The binder covers a varied surface on the EXLDI protein of Atopobium minutum: an exposed strand edge, a sheet face bearing arginines, and neighboring loops and helices rich in tryptophan. An 82-residue minibinder meets it with a short strand and two helices. All structures and outcomes here are computed predictions, untested by experiment.

Target sequence: MDDLFEEVHVTLYKDDVECEKVFKGKLVGRCQQHVEGFEIVYRLYETPRQKLACVVRKNPAWSASASFKDETWGEMAQDSNWWKPQYQLHIADNYEELEQLIGQDVVHVLQKSSAPKKVEYLDI

Starting binder: SNEIVAITEEEDETIEESQDTITVLFELLRDATNAKPPDKDIIRLIIDSVPISPKDLEEFRKELVKFYLRSEAAANGIELPQ

Co-folded model of the target and the binder:
Amino acid sequence: MDDLFEEVHVTLYKDDVECEKVFKGKLVGRCQQHVEGFEIVYRLYETPRQKLACVVRKNPAWSASASFKDETWGEMAQDSNWWKPQYQLHIADNYEELEQLIGQDVVHVLQKSSAPKKVEYLDI
Amino acid sequence: SNEIVAITEEEDETIEESQDTITVLFELLRDATNAKPPDKDIIRLIIDSVPISPKDLEEFRKELVKFYLRSEAAANGIELPQ
């Protein structure tokens, strides 16, 4: 019951053409990262063929520390790379390959969040 | 380097809603700026209302919906109460 796979939809852009990719996956873990003024959310899935599929959503970070003047809003609105979400889909055979795609630190957090609870029964 | 934090489903949904609101905000600003003539009232509303917190972001979404409905009503010759 808890091992049921769900249908995952990812909308990508290739040569300005919207392309939707669909796969079956079971969620392994989630994490968030802030990098260079961007907020990035990772969702890692395991597929029925035991592949690792990582969906990445990247947006500019909405931050109280960011200072915007009235005149800059118009320029930012014209550059959709500044505010439009950017999606990526990475498919790997194993965690070592996934590290090459999204970085070791990200994979470490994803693996740590998916680990079963460690229970030690003390013989005292 | 930047901190990487495991998040819950609820946190993920909150982040996604905030990002979706920011996307809508910039789409409206882009459309208002590119209108002929530019829609100065919508541009000013967005700039004056830019949210700086999750609470302000939710209130901003509500105000955007009100202004969107007003804009559609005006385009169709319908006047809404303020």
């Amino acid at each position: 019951m808890d091992d049921l796979f769900e249908e995952v939809h990812v909308t990508l852009y290739k040569d300005d053409v919207e392309c939707e990719k669909v796969f079956k996956g079971k969620l392994v873990g989630r994490c968030q990262q802030h990098v260079e003024g961007f907020e990035i959310v990772y969702r890692l899935y395991e597929t029925p063929r035991q592949k690792l599929a990582c969906v990445v959503r990247k947006n500019p970070a909405w931050s109280a520390s960011a200072s915007f003047k009235d005149e800059t809003w118009g320029e930012m609105a014209q550059d959709s790379n500044w505010w439009k979400p950017q999606y990526q889909l990475h498919i790997a055979d194993n965690y070592e390959e996934l590290e090459q795609l999204i970085g070791q630190d990200v994979v470490h957090v994803l693996q740590k969040s998916s680990a079963p609870k460690k229970v030690e029964y003390l013989d005292i | 380097s930047n901190e990487i934090v495991a998040i819950t489903e609820e946190e993920d949904e909150t982040i996604e809603e905030s990002q979706d609101t920011i996307t809508v905000l910039f789409e409206l600003l882009r459309d208002a700026t590119n209108a002929k003539p530019p829609d100065k009232d919508i541009i000013r509303l967005i700039i004056d209302s830019v949210p700086i917190s999750p609470k302000d972001l939710e209130e901003f979404r509500k105000e955007l919906v009100k202004f969107y409905l007003r804009s559609e009503a005006a385009a169709n010759g319908i006047e809404l109460p303020q």

The starting binder is the first lead. Mutated residues always belong to the binder, and their contact partners to the target.

## Step 1: Strand and first helix

I4H/D20W/F26T alters Ile4, which packs against target Cys31, Val106 and Val109; Asp20, paired with Arg57; and Phe26, nestled among tryptophans. So edited, the binder is predicted to bind far less strongly. No reliable pose emerges, plausibly because both hydrophobic anchors turn polar together.

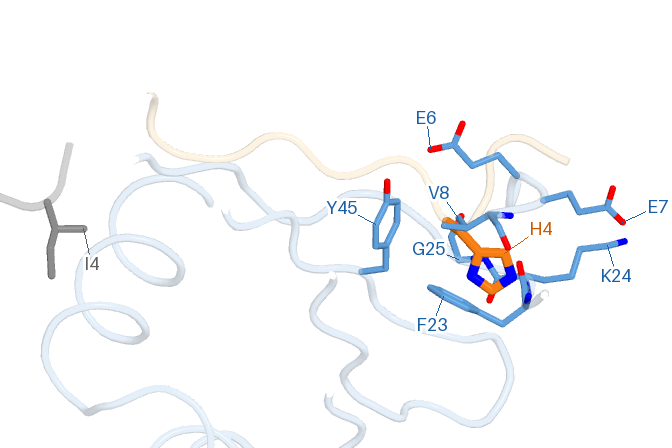
I4H, overlaid on the earlier pose near target Glu6, Val8 and Phe23, with the old side chain gray, the new orange and the target blue. In every panel, a dashed line is a polar contact in that particular model; the text follows the consensus of the predictions, so the two can differ.

## Step 2: Glancing contacts

In A6Q/L25K/I52V, the original residues only graze target Ser113 and its neighbors, Trp73 and Trp62, respectively. The model estimates diminished binding. Gln6 reaches Ser113, but the binder shifts and loses its salt bridges to Arg57, which may explain the decline.

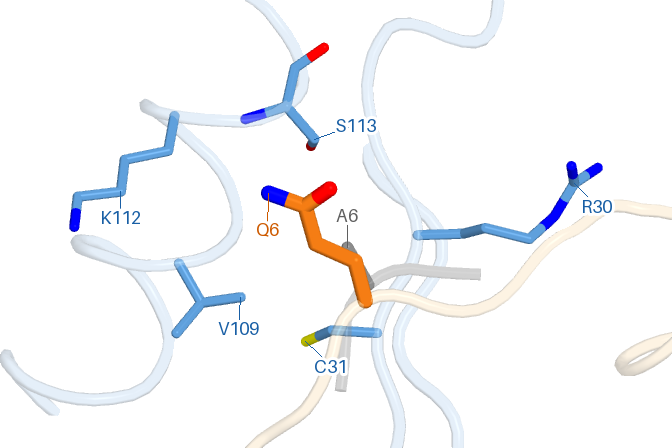
A6Q beside target Val109, Lys112 and Ser113.

## Step 3: Amides and acids

Q19E/E27Q changes Gln19, hydrogen-bonded to target Arg57, and Glu27, resting on Trp83. Predicted affinity moves downward. Gln27 keeps its contact, while Glu19 pairs with Arg57 but lies near target Glu39, where repulsion may outweigh the gain.

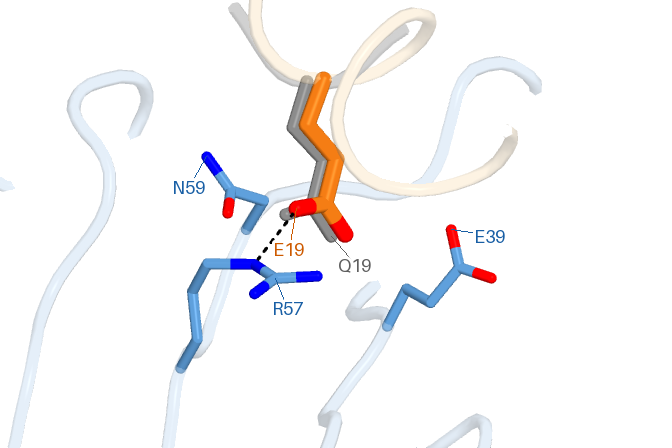
Q19E with target Glu39, Arg57 and Asn59.

## Step 4: Positions 18 and 50

S18G/V50L replaces Ser18, which has no lasting contact, and Val50, which leans on target Trp73. The variant is predicted to perform like the current lead and is not kept. Leu50 still meets Trp73, and in a shifted pose binder Asp12 replaces Asp20 at Arg57, apparently an even trade.

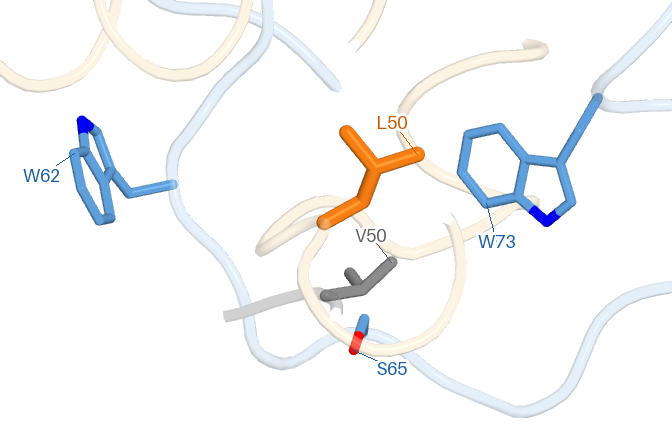
V50L near target Trp62 and Trp73.

## Step 5: Positions 23, 51 and 64

T23E/P51L/L64T changes Thr23, against target Trp83 and Pro85; Pro51, against Trp62; and Leu64, without a steady partner. With these mutations, the binder is expected to bind more strongly, and it becomes the current lead.

Glu23 preserves the old packing, Leu51 reaches Ala66 and Trp73, and Thr64 remains free. Binder Gln19 gains a hydrogen bond to the Trp83 backbone, although Asp20 releases Arg57. Leucine may cover the indole ring better, but no mutation is tested alone.

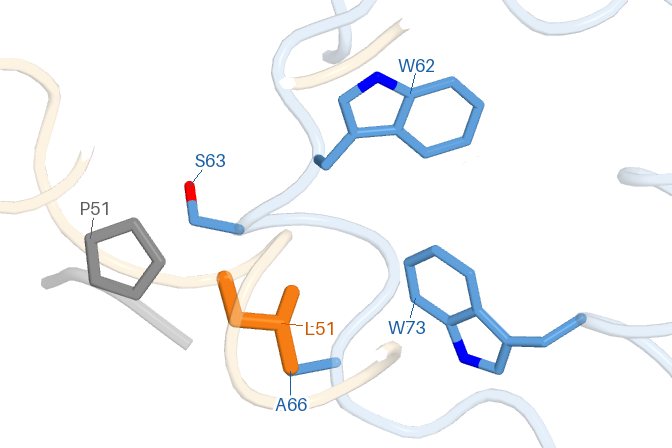
P51L among target Trp62, Ala66 and Trp73.

## Step 6: Positions 16 and 41

E16D/D41K shortens Glu16, which pairs with target Arg43 and touches Arg57, and reverses the charge of Asp41, which has no steady partner. Modelled binding is greatly diminished. No dependable pose remains to show which mutation is responsible.

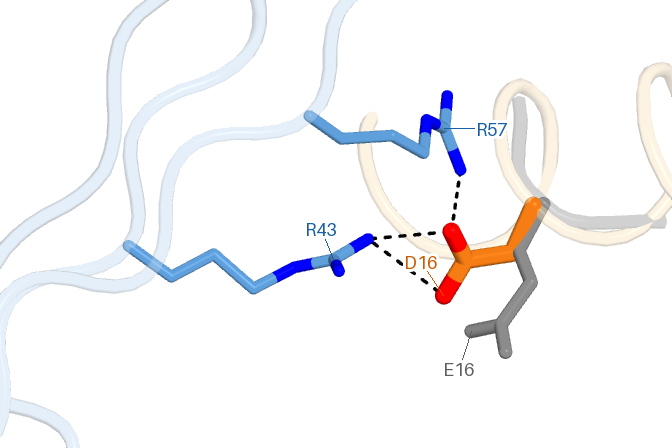
E16D near target Arg43 and Arg57.

## Step 7: Adjacent glutamates

E16D/E17I again shortens the partner of target Arg43 and also replaces noncontacting Glu17. Computed affinity falls steeply. Asp16 pairs with Arg57 instead, Ile17 finds no partner, and binder Gln19 and Glu27 lose hold of Trp83. These changes hardly explain so large a drop.

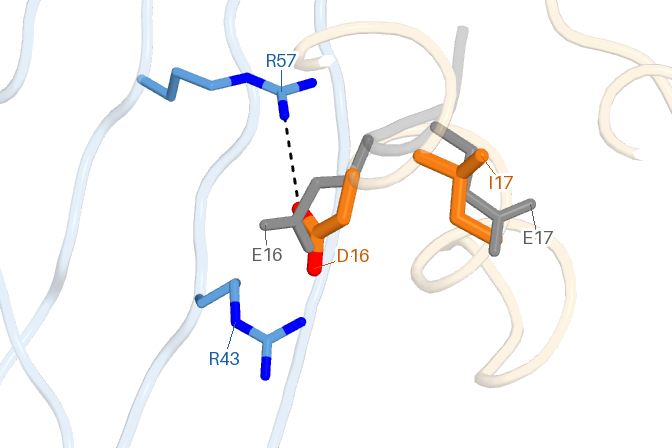
E16D/E17I with target Arg43 and Arg57.

## Step 8: Both helices

E23D/R44L/I47L alters Glu23, on target Trp83 and Pro85; Arg44, paired with Asp70; and Ile47, against Asp70 and Trp73. The variant is predicted to fall far short of the current lead. Its placement is uncertain, but leucine cannot supply the salt bridge, one possible cause.

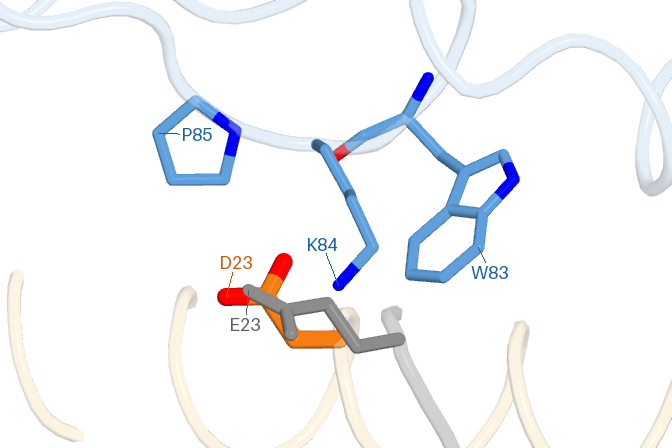
E23D beside target Trp83, Lys84 and Pro85.

## Step 9: Positions 30 and 47

R30L/I47V changes binder Arg30, lying on target Ala77 and Gln78, and trims Ile47 at Asp70 and Trp73. This binder is expected to bind less strongly. Leu30 retains its contacts, but Val47 no longer reaches Asp70, suggesting that side-chain length helps here.

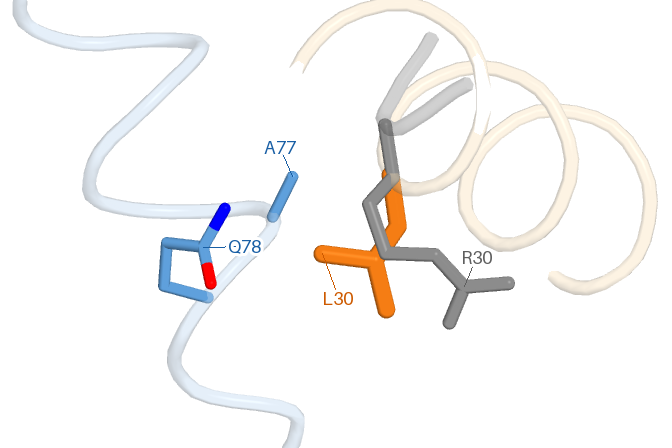
R30L against target Ala77 and Gln78.

## Step 10: Three glutamates

E3D/E23Q/E27Q alters Glu3, which brushes target residues Gln32 to His34, and Glu23 and Glu27, both on Trp83. The model estimates a large loss of binding. Asp3 changes little, but Gln23 leaves Trp83 and Gln27 only skims it. The acids may help seat this helix, perhaps through attraction to nearby target Lys84.

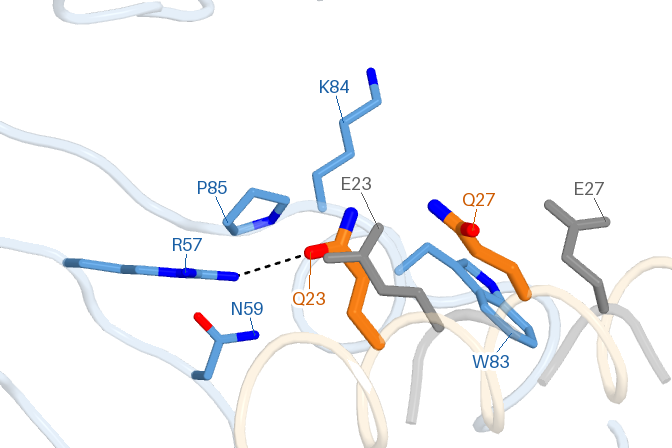
E23Q/E27Q near target Trp83, Lys84 and Pro85.

## Step 11: Larger side chains

A6M/F26Y/L29F enlarges Ala6, at the interface rim; Phe26, among target Trp62, Trp73, Ala77 and Trp83; and Leu29, on Trp73 and Ala77. Predicted affinity drops sharply. No credible pose is found, possibly because the added hydroxyl and ring crowd a closely fitted patch.

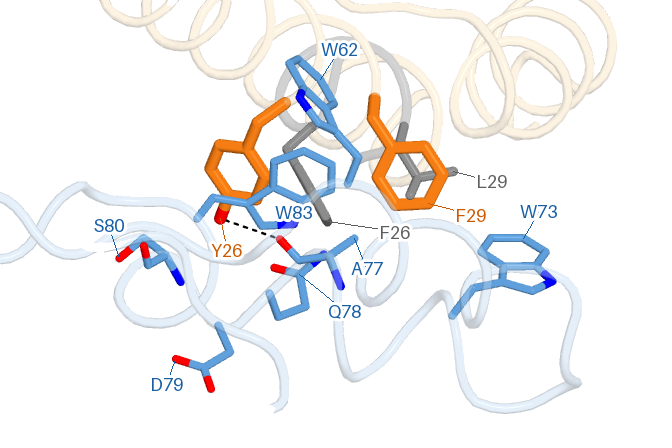
F26Y/L29F among target Trp62, Trp73, Ala77 and Trp83.

## Step 12: Loop and first helix

T8Y/E27N replaces Thr8, in slight contact with target Arg30, and Glu27, on Trp83. The variant is predicted to trail the current lead badly. Without a trustworthy pose the cause stays open, though this is another setback involving Glu27.

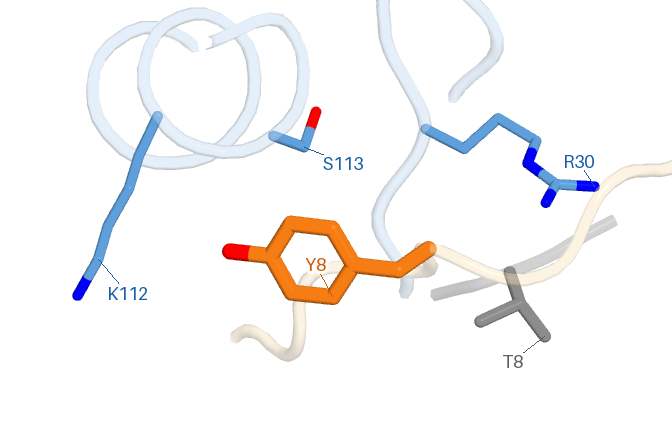
T8Y near target Arg30, Lys112 and Ser113.

## Step 13: Positions 5 and 44

V5T/R44Y changes Val5, whose backbone bonds to target Gln32, and Arg44, the partner of Asp70. Weaker binding is expected. Thr5 keeps the backbone bond, which needs no particular side chain, whereas Tyr44 finds no partner and binder Ile47 leaves Asp70. The missing charge pair is the likelier cause.

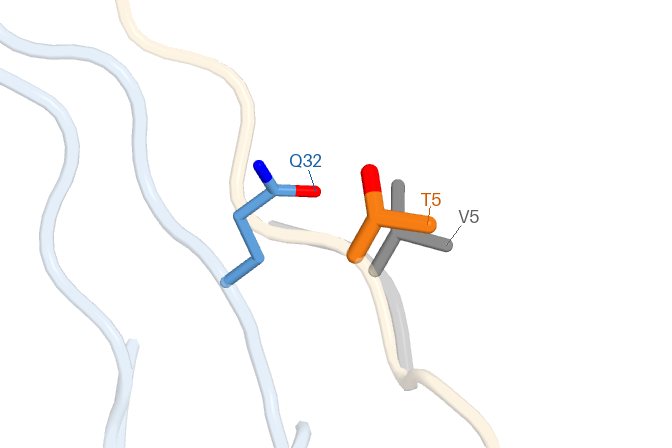
V5T beside target Gln32.

## Step 14: Two charged residues

E27D/R44I shortens Glu27 at target Trp83 and removes the arginine facing Asp70. Modelled binding is much diminished. Asp27 still touches Trp83, but Ile44 is unengaged, the pose shifts and binder Phe26 leaves Trp73. Arg44 may help hold the binder in register.

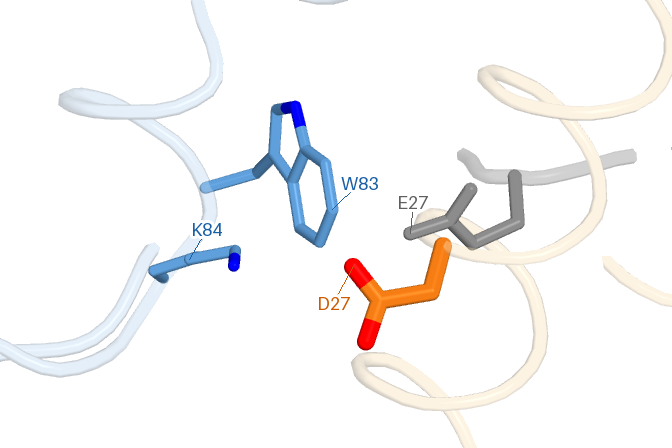
E27D beside target Trp83 and Lys84.

## Step 15: Positions 16 and 53

E16D/S53V shortens Glu16, still engaging target Arg43 and Arg57, and replaces Ser53, which lacks steady contact. Predicted affinity moves upward, and both mutations enter the current lead. Asp16 keeps the Arg43 salt bridge, while Val53 has no partner. The contacts do not explain the gain, but the declines in steps 6 and 7 evidently depended on the mutations accompanying E16D.

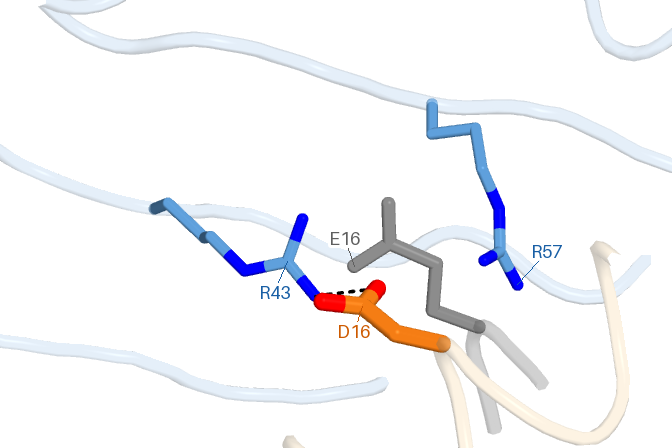
E16D with target Arg43 and Arg57.

## Step 16: Terminus and first helix

S1A/L29F changes Ser1, which grazes target His34, and Leu29, on Trp73 and Ala77. The variant is predicted to do far worse than the current lead. Neither new residue holds a contact, and the displaced binder loses the salt bridge to Asp70. The phenylalanine ring probably does not fit where leucine did.

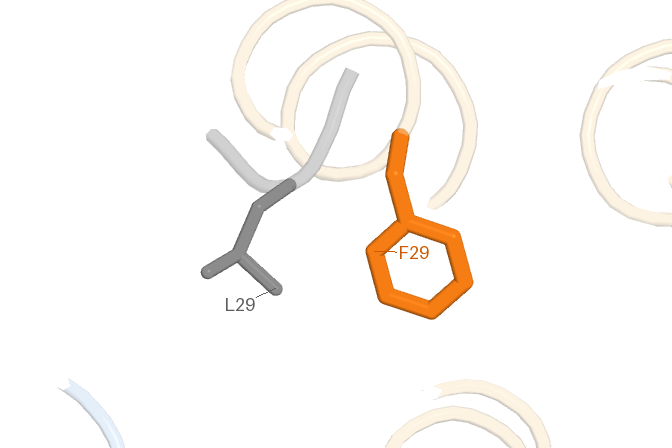
L29F, with no target residue close enough to be drawn.

## Step 17: Around the tryptophans

I22A/L29Y/L51R replaces Ile22, on target Trp62, and Leu29 and Leu51, both on Trp73. So changed, the binder is expected to bind far less strongly. No convincing pose forms. Shrinking one aliphatic side chain while making the others larger and more polar likely disrupts the hydrophobic packing.

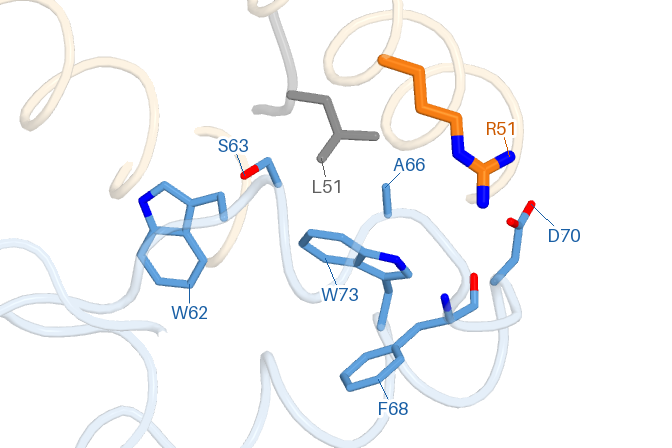
L51R near target Trp62, Ala66 and Trp73.

## Step 18: Positions 26 and 50

F26L/V50N alters Phe26 and Val50, both touching target Trp62 and Trp73. The model estimates severely diminished binding and gives no firm pose. Losing an aromatic ring and placing an amide against the tryptophans could each be costly.

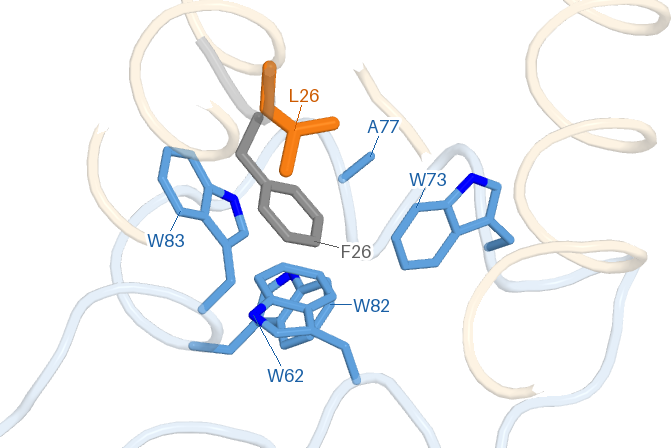
F26L among target Trp62, Trp73 and Trp83.

## Step 19: The second helix

V50L/P54M enlarges Val50, on target Trp62 and Trp73, and replaces Pro54, which just brushes Trp62. Computed affinity rises, making this the current lead.

Leu50 touches only Trp73, while Met54 spans both rings. Binder Glu3 adds a backbone bond to His34, and Gln19 hydrogen-bonds to Trp62. Flexible, nonpolar methionine is a plausible source of the gain, since V50L brought none in step 4, though the background and accompanying mutation differed there.

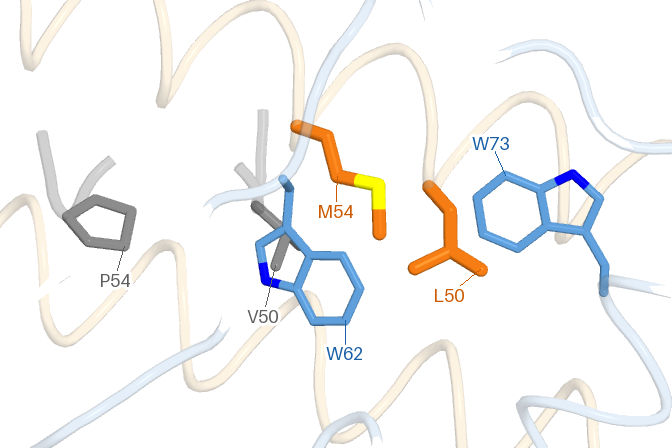
V50L/P54M against target Trp62 and Trp73.

## What the target wants

The best design carries E16D/T23E/V50L/P51L/S53V/P54M/L64T. It is predicted to bind far better than the start, with a confidently modelled interface.

Final binder: SNEIVAITEEEDETIDESQDTIEVLFELLRDATNAKPPDKDIIRLIIDSLLIVMKDLEEFRKETVKFYLRSEAAANGIELPQ

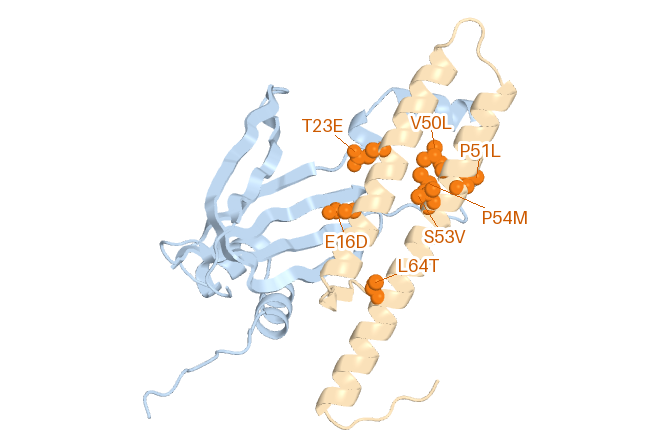
The final complex, target pale blue and binder pale orange, with mutated side chains as orange spheres.

The predictions favor a binder strand whose backbone pairs with target Arg30, Gln32 and His34, with hydrophobic Ile4 packed beside Val106 and Val109. Over target Trp62 and Trp73, they favor binder Phe26 surrounded by nonpolar Ile22, Leu29, Ile47, Leu50, Leu51 and Met54.

Around this core, they favor complementary charges: binder Asp12 and Asp16 at the target's Arg30, Arg43 and Arg57 cluster, and binder Arg44 at Asp70. Binder Arg61 and Glu72 also pair with Glu39 and Lys112, though neither was varied. Glutamates at binder positions 23 and 27 suit Trp83, and neutral Gln19 suits the neighborhood of Glu39.

Because mutations came in groups, individual effects remain inferences. The predictions nonetheless argue against replacing binder Phe26, Glu27 or Arg44, putting an aromatic ring at position 29, or introducing polar side chains into the packing around the target's tryptophans.